How does an antibody grip a surface where greasy side chains sit right beside charged ones? This site on a bacterial Band 7 domain-containing protein posed that problem: its helices and an adjoining loop mixed aromatic rings with glutamates and a lysine, and burying a charge without a partner is costly. All structures and outcomes here were computed, and none was measured in the lab.

Target sequence: MRIRNFESAKIKVNDNQGNPIEIATIVVWSVSDTAEAVFEVDDYESYVTIQSESALRIMASSFPYDPSDDAEAEVALRSHPVEIGERLKHEVQERLGKAGITVQEARISHLAYAPEQEAPEQEAPKQEAPK

Starting antibody Fv: VH: EVQLVESGGGLIQPGGSLRLSCAASGLLIEYNDMSWVRQAPGKGLEWVSVILLPSLTAYADSVKGRFTISRDNSKNTLYLQMNSLRAEDTAVYYCARDNFRDYSWGQGTLVTVSS VL: DIQMTQSPSSLSASVGDRVTITCQASQDIRSKLNWYQQKPGKAPKLLIYDASTLQTGVPSRFSGSGSGTDFTFTISSLQPEDIATYYCQQLSTVRWTFGQGTRLEIK

Co-folded model of the target and the binder:
Amino acid sequence: MRIRNFESAKIKVNDNQGNPIEIATIVVWSVSDTAEAVFEVDDYESYVTIQSESALRIMASSFPYDPSDDAEAEVALRSHPVEIGERLKHEVQERLGKAGITVQEARISHLAYAPEQEAPEQEAPKQEAPK
Amino acid sequence: EVQLVESGGGLIQPGGSLRLSCAASGLLIEYNDMSWVRQAPGKGLEWVSVILLPSLTAYADSVKGRFTISRDNSKNTLYLQMNSLRAEDTAVYYCARDNFRDYSWGQGTLVTVSS
Amino acid sequence: DIQMTQSPSSLSASVGDRVTITCQASQDIRSKLNWYQQKPGKAPKLLIYDASTLQTGVPSRFSGSGSGTDFTFTISSLQPEDIATYYCQQLSTVRWTFGQGTRLEIK
Repeated sequence: MRIRNFESAKIKVNDNQGNPIEIATIVVWSVSDTAEAVFEVDDYESYVTIQSESALRIMASSFPYDPSDDAEAEVALRSHPVEIGERLKHEVQERLGKAGITVQEARISHLAYAPEQEAPEQEAPKQEAPK
Repeated sequence: EVQLVESGGGLIQPGGSLRLSCAASGLLIEYNDMSWVRQAPGKGLEWVSVILLPSLTAYADSVKGRFTISRDNSKNTLYLQMNSLRAEDTAVYYCARDNFRDYSWGQGTLVTVSS
Repeated sequence: DIQMTQSPSSLSASVGDRVTITCQASQDIRSKLNWYQQKPGKAPKLLIYDASTLQTGVPSRFSGSGSGTDFTFTISSLQPEDIATYYCQQLSTVRWTFGQGTRLEIK
């Protein structure tokens, strides 16, 4: 069993409150012996990339970034890294299992508000929008 | 609403070739794992081929080397190129989406291989 | 490949009866099993996915259960429109395999 690391590019999504965020993940994965007979290992990396980014987008849009943004939320992206990691691992595993991939670990590797989400008409002199 | 529409079936002699098409609407082929499944008249369902993102392909042993799955993202269409057709390839061919919790199927196109 | 053994091959029952169909997988597929209904001349229609989750718009008389290797599909009160052939499908791997089907008839 060969264990591989995948680190995603940073992607821009909205959290469940509509706030633009940047997020990235690390996924630790391996291919089962039976699945290696079907596809070459390097081909698996492309599949892992696409499916992990899909899972990350869906998972990130399901939670608020900050617990103060939704007082009813039990889980937030910033404050609950263990539970978010477990949910991400589950979502990634559900997508990759049919190809014979076992997800060993998944976690958030980057999380921040996205810069440059501004309205078209901004008054420049008194306050500056974040970049 | 997802719709998958197969076409290109017909009557062909053994050894001949056909290309099946599956036109998609309500989904983008470019972002979905897609499969072909066939059903011989009066028989059960048999998986034929899959294309995983971005372009990993796999085939049933009975068709490997003769059939090729592909897609054209600009036309939002999945294809199955069938070469060296045999009588046992006679079936209704369905395309199907394999998206985690959405397993949409087309209505099928009939391929008949006989003299 | 994972073999799916479906029982029975055919079944005759009266309206209102409880109908049970089983599938057994040759290896552990967790809950990666779908159930389909197919009427003559039509494509298979998804009824249940992930062993037990009812597809949107499917009547509640249909249900599924099981995990691992043993799975059960149930119609709690058979209706005349349920005449069809039913198939299980494993999706634990990309090389899908199907049960041989159960032809259901109404007496």

Antibody residues carry H: or L: for the heavy or light chain, numbered sequentially along each, and target residues have no prefix.

In the starting model, H:D33 and H:D98 formed salt bridges with K98, while L:K32 paired with E94. CDR-H2 covered the hydrophobic F39, Y47 and I50. Each variant was built on the baseline, the best design up to that point.

## Variant 1: H:Y31D and H:F100Y

Combining H:Y31D in CDR-H1 with H:F100Y in CDR-H3 strengthened predicted binding, and both entered the baseline. Neither residue at H:31 made lasting contact with the target. H:Y100 kept the old ring's contact with E94 and added R95, although L:D50 now sat near the like-charged E94. A hydroxyl-bearing ring may suit this charged patch, but the mutations were not tested separately.

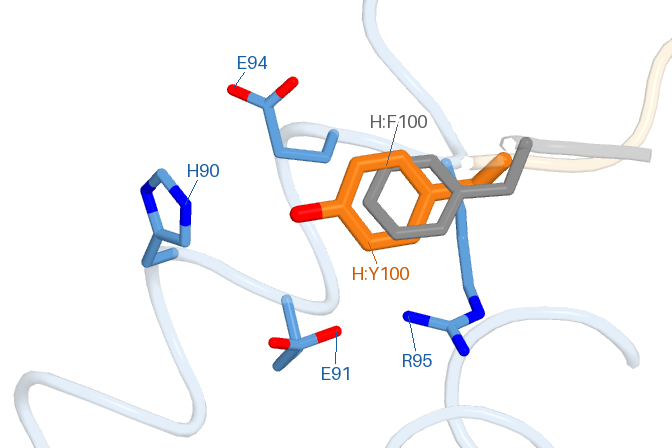
H:F100Y near H90, E91, E94 and R95, with the old side chain in gray, the new one in orange and target residues in blue. These views use one predicted model apiece and draw its polar contacts as dashes; the text follows the consensus of the predictions, so the two can differ.

## Variant 2: H:R101K and L:V94F

H:R101K in CDR-H3 and L:V94F in CDR-L3 gave a better predicted binder, which became the baseline. H:K101 gave up the arginine's salt bridge to E91. L:F94 retained the valine's packing and backbone hydrogen bond with K98, while its larger side chain also lay against F39 and A99, plausibly burying more nonpolar surface. The antibody shifted, and H:Y100 gained a hydrogen bond to the target's H90.

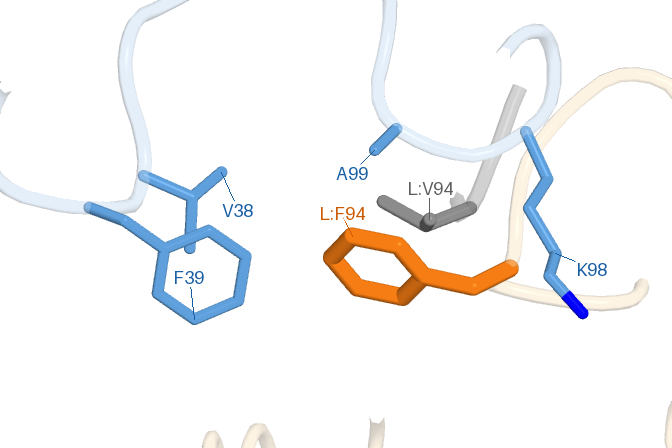
L:V94F beside V38, F39, K98 and A99.

## Variant 3: L:T93S

L:T93S in CDR-L3 left predicted binding essentially unchanged and was not kept. Threonine and serine both only grazed K98, so the deleted methyl group probably did little.

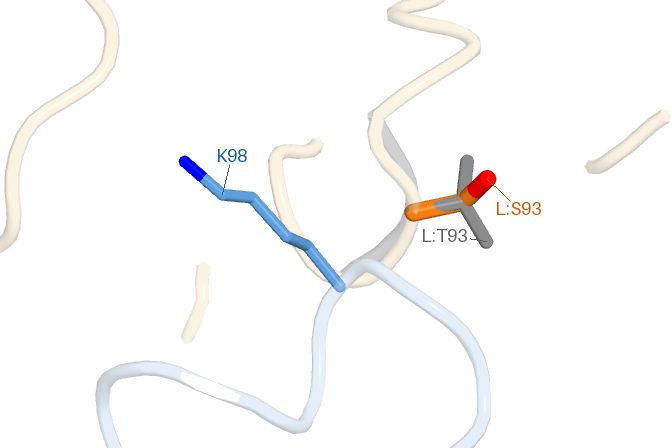
L:T93S next to K98.

## Variant 4: L:T93S and L:F94V

With L:T93S and the reversion L:F94V together, predicted binding was weaker, and the baseline stood. Valine still met F39 and K98 and kept the backbone hydrogen bond, but no longer reached A99. The antibody also moved, and H:Y100 lost its bond to H90. Since L:T93S alone had been neutral, suspicion fell on the missing ring.

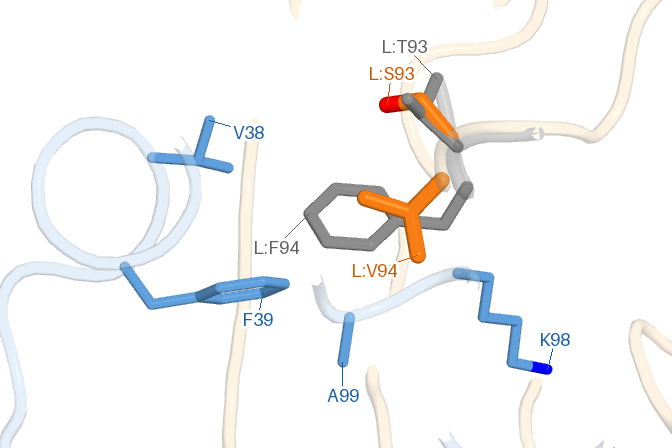
L:F94V and L:T93S with V38, F39, K98 and A99.

## Variant 5: H:L53M and H:D98W

H:L53M in CDR-H2 plus H:D98W in CDR-H3 made a far poorer predicted binder and was discarded. Methionine traded the leucine's contact with I50 for a backbone hydrogen bond to Q51. Tryptophan kept the packing and backbone hydrogen bond with K98 but, being neutral, could not form the salt bridge. In the altered pose, H:D33 lost its hold on Y47 and Q51, and new CDR-H2 packing apparently did not compensate.

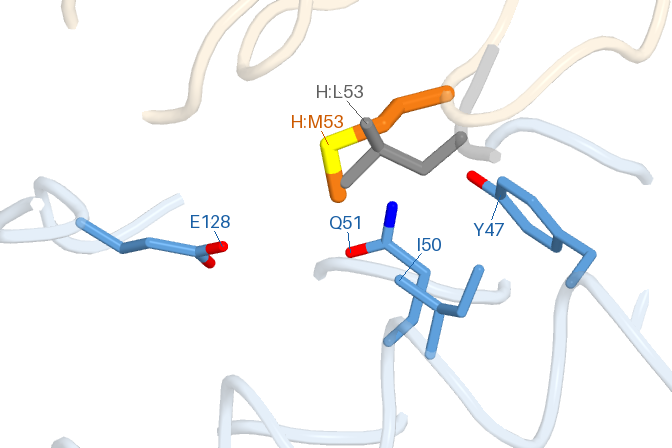
H:L53M among Y47, I50, Q51 and E128.

## Variant 6: L:F94V

On its own, L:F94V weakened predicted binding, so phenylalanine stayed. Valine preserved the interactions with K98 but let go of F39 and A99. This isolated the value of the ring, which seems to fill a nonpolar patch that valine is too short to cover.

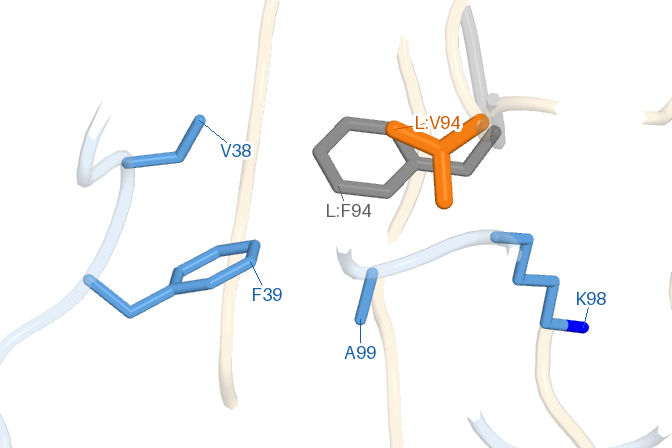
L:F94V alongside V38, F39, K98 and A99.

## Variant 7: H:K101R

The reversion H:K101R made no appreciable difference to predicted binding, and the baseline kept lysine. Arginine restored the salt bridge to E91, where lysine had no persistent partner. Such a pair may barely repay the cost of stripping water from its charges. The result also pointed to L:V94F as the source of variant 2's gain.

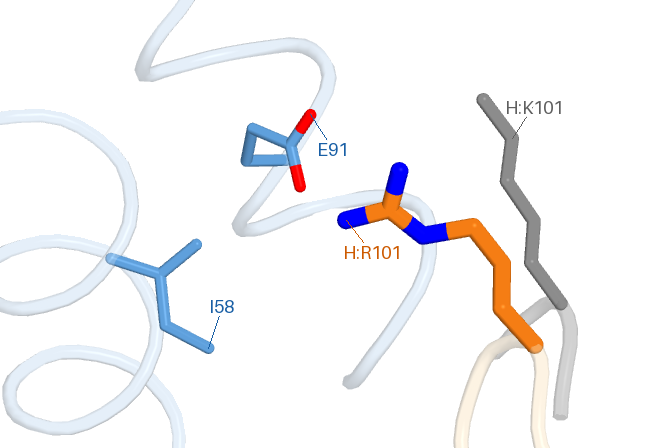
H:K101R with I58 and E91.

## Variant 8: L:L91A

Predicted binding grew stronger with L:L91A in CDR-L3, and the mutation was carried forward. Leucine and alanine each only brushed K98, so the contacts do not explain the gain.

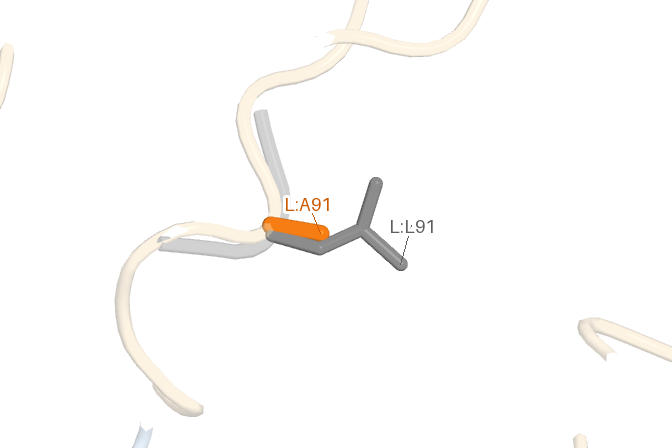
L:L91A, with no target residue near enough to be drawn.

## Variant 9: H:D33T and H:P54G

H:D33T in CDR-H1 with H:P54G in CDR-H2 left predicted binding far weaker, and neither was kept. In the baseline, H:D33 had hydrogen-bonded to Y47 and Q51 and paired with K98, while H:P54 rested on S46 and I50. The variant could not be placed reliably on the target, so its contacts are unknown. Losing the charge, loosening the loop, or both could be responsible.

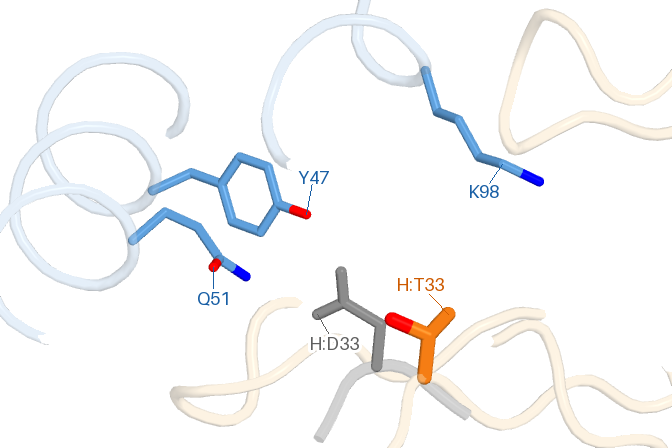
H:D33T near Y47, Q51 and K98.

## Variant 10: H:L52A and H:Y100K

Pairing H:L52A in CDR-H2 with H:Y100K produced a much poorer predicted binder, leaving the baseline in place. Alanine still touched F39 but fell short of Y47. Lysine lost the tyrosine's hydrogen bond and packing with E91 and only skimmed E94, despite its complementary charge. The antibody settled differently, with L:F94 reaching Y47 and H:D33 parting from Y47 and Q51.

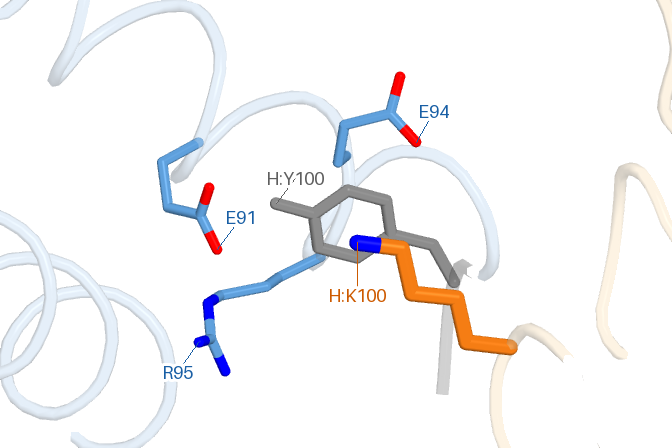
H:Y100K beside E91, E94 and R95.

## Variant 11: L:F94W

L:F94W weakened predicted binding and was dropped. Tryptophan kept F39, A99 and the backbone hydrogen bond, and reached further to T34, A35 and V38, but no longer packed against K98. CDR-H2 gained contacts too, so a wider footprint was not enough. With both valine and tryptophan behind it, phenylalanine appeared to be the best fit in size.

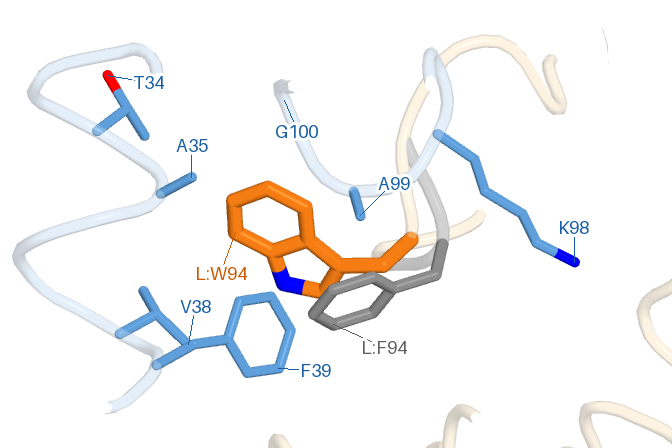
L:F94W among T34, A35, V38, F39, K98 and A99.

## Variant 12: H:A58L and H:Y100T

When H:A58L in CDR-H2 accompanied H:Y100T, predicted binding was much weaker, and the baseline held. Leucine reached V38 and F39, where alanine had made no lasting contact. Threonine stayed against E94 but lost the packing and hydrogen bond with E91, and the pose changed. As in variant 10, removing the tyrosine was a plausible cause, though the bulkier leucine could also have displaced the antibody.

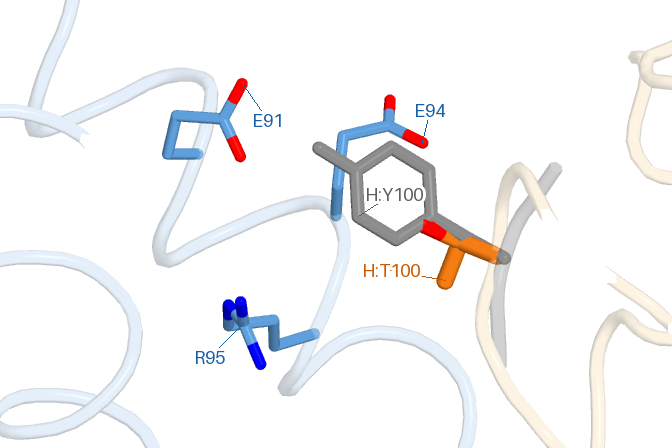
H:Y100T with E91, E94 and R95.

## Variant 13: H:T57I and H:N99Y

H:T57I in CDR-H2 and H:N99Y in CDR-H3 yielded a comparable predicted binder and were not adopted. H:57 remained at the fringe of F39. The asparagine had barely met K98, whereas tyrosine hydrogen-bonded to E91 and leaned on R95. As in variant 7, an added link to E91 came with no net gain.

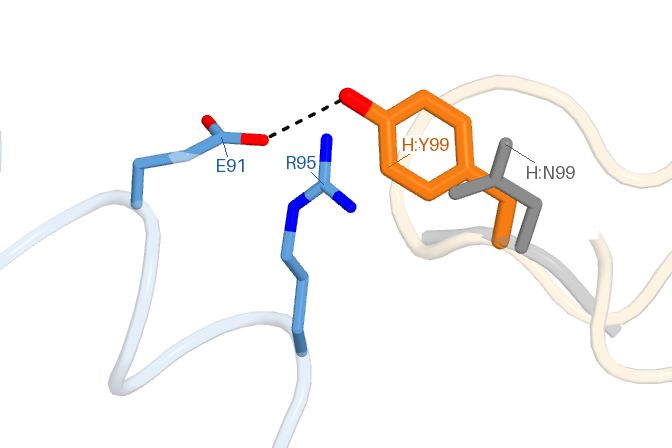
H:N99Y next to E91 and R95.

## Variant 14: H:L53F and L:K32R

Together, H:L53F and the CDR-L1 mutation L:K32R made predicted binding far weaker, so both were set aside. Locally little changed: phenylalanine still lay on I50, and arginine still paired with E94. Elsewhere, H:D33 lost its hydrogen bond to Q51 and H:P54 left S46. The larger side chains may have kept their own partners at the expense of others.

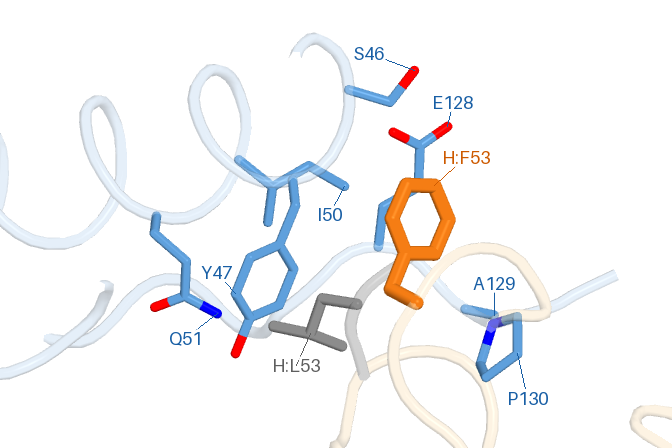
H:L53F near S46, Y47, I50 and Q51, with E128 to P130 also drawn.

## Variant 15: H:D33E and H:L53F

The variant carrying H:D33E and H:L53F was a far poorer predicted binder and went no further. No dependable pose emerged to show what became of the contacts with Y47, I50, Q51 and K98. Glutamate keeps the charge but may be too long for the aspartate's network. However, H:L53F was also present in variant 14 and could account for the loss itself.

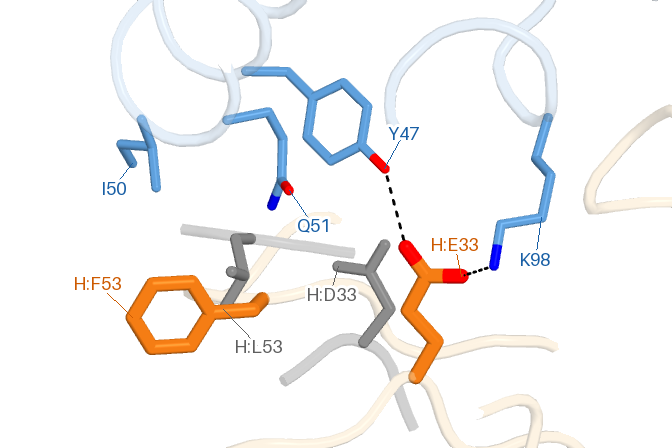
H:D33E and H:L53F with Y47, I50, Q51 and K98.

## Variant 16: L:S92A

After L:S92A in CDR-L3, predicted binding was about the same, and serine remained. Both residues made only glancing contact with G97 and K98, suggesting that the hydroxyl contributed little.

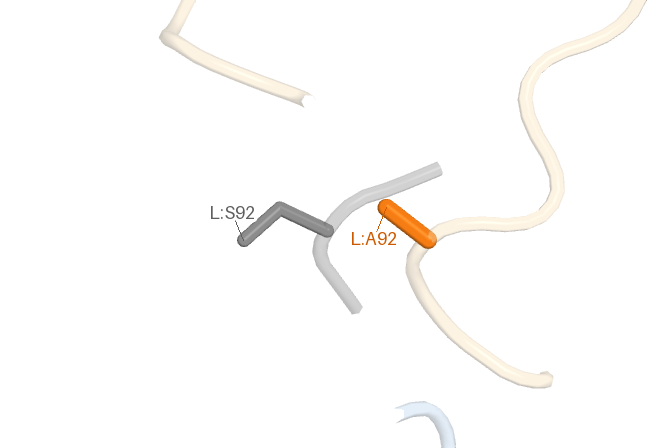
L:S92A, with no target residue within drawing range.

## Variant 17: H:L53G and H:D98L

H:L53G combined with H:D98L greatly weakened predicted binding, and the baseline was retained. Glycine gave up I50 and only grazed Y47. Leucine still lay against K98, but without the salt bridge or backbone hydrogen bond. CDR-H2 contacts rearranged: H:L52 exchanged F39 for K98 and A99, H:S55 bonded to D43, and H:P54 left S46. H:D33 again lost Q51. Covering a lysine with a nonpolar group was probably costly, though the glycine may share the blame.

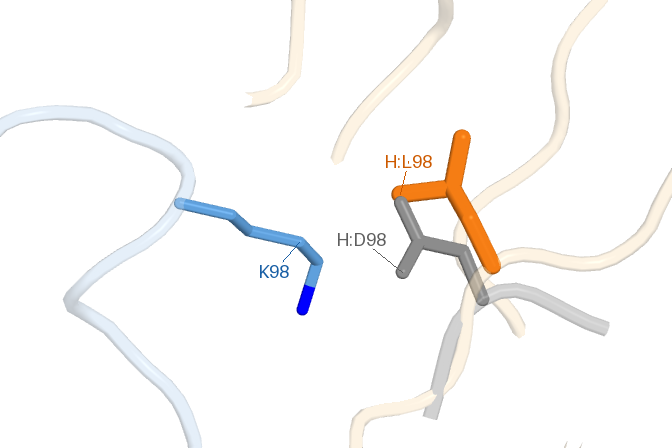
H:D98L beside K98.

## The resulting design

The best design was variant 8, a far better predicted binder than the start. It carried H:Y31D, H:F100Y, H:R101K, L:L91A and L:V94F.

Final sequence: VH: EVQLVESGGGLIQPGGSLRLSCAASGLLIEDNDMSWVRQAPGKGLEWVSVILLPSLTAYADSVKGRFTISRDNSKNTLYLQMNSLRAEDTAVYYCARDNYKDYSWGQGTLVTVSS VL: DIQMTQSPSSLSASVGDRVTITCQASQDIRSKLNWYQQKPGKAPKLLIYDASTLQTGVPSRFSGSGSGTDFTFTISSLQPEDIATYYCQQASTFRWTFGQGTRLEIK

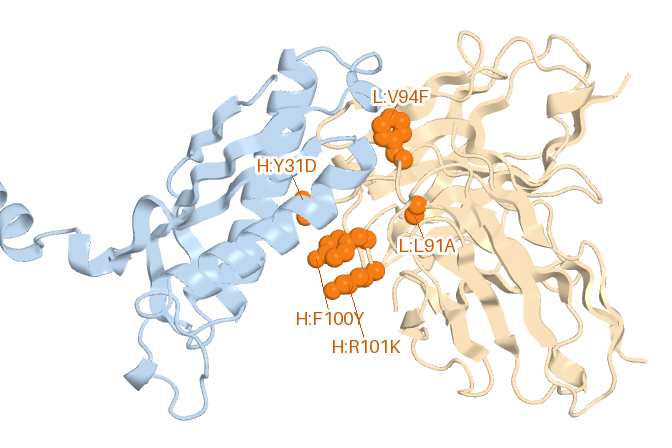
The whole final complex, with the target in pale blue, the antibody in pale orange and side chains that differ from the start as orange spheres.

## What this target wants

The predictions favor aspartates at H:33 and H:98 to pair with K98, with H:D33 also hydrogen-bonding to Y47 and Q51. Beside them, they favor the nonpolar H:L52, H:L53, H:P54 and H:L56 over F39, Y47 and I50. The acidic patch was served by tyrosine at H:100 against E91 and E94, and lysine at L:32 opposite E94. These preferences are inferences, since those positions changed only in double mutants and H:L56 never changed.

Single mutations gave firmer evidence in CDR-L3. The predictions favor phenylalanine over valine or tryptophan at L:94, against F39, K98 and A99, and alanine over leucine at L:91.

They argue against replacing the acids around K98, resizing H:L52 or H:L53, or giving up the ring at H:100. Extra links to E91 brought no clear benefit, and new contacts elsewhere never rescued predicted binding once the network around H:D33 was disturbed.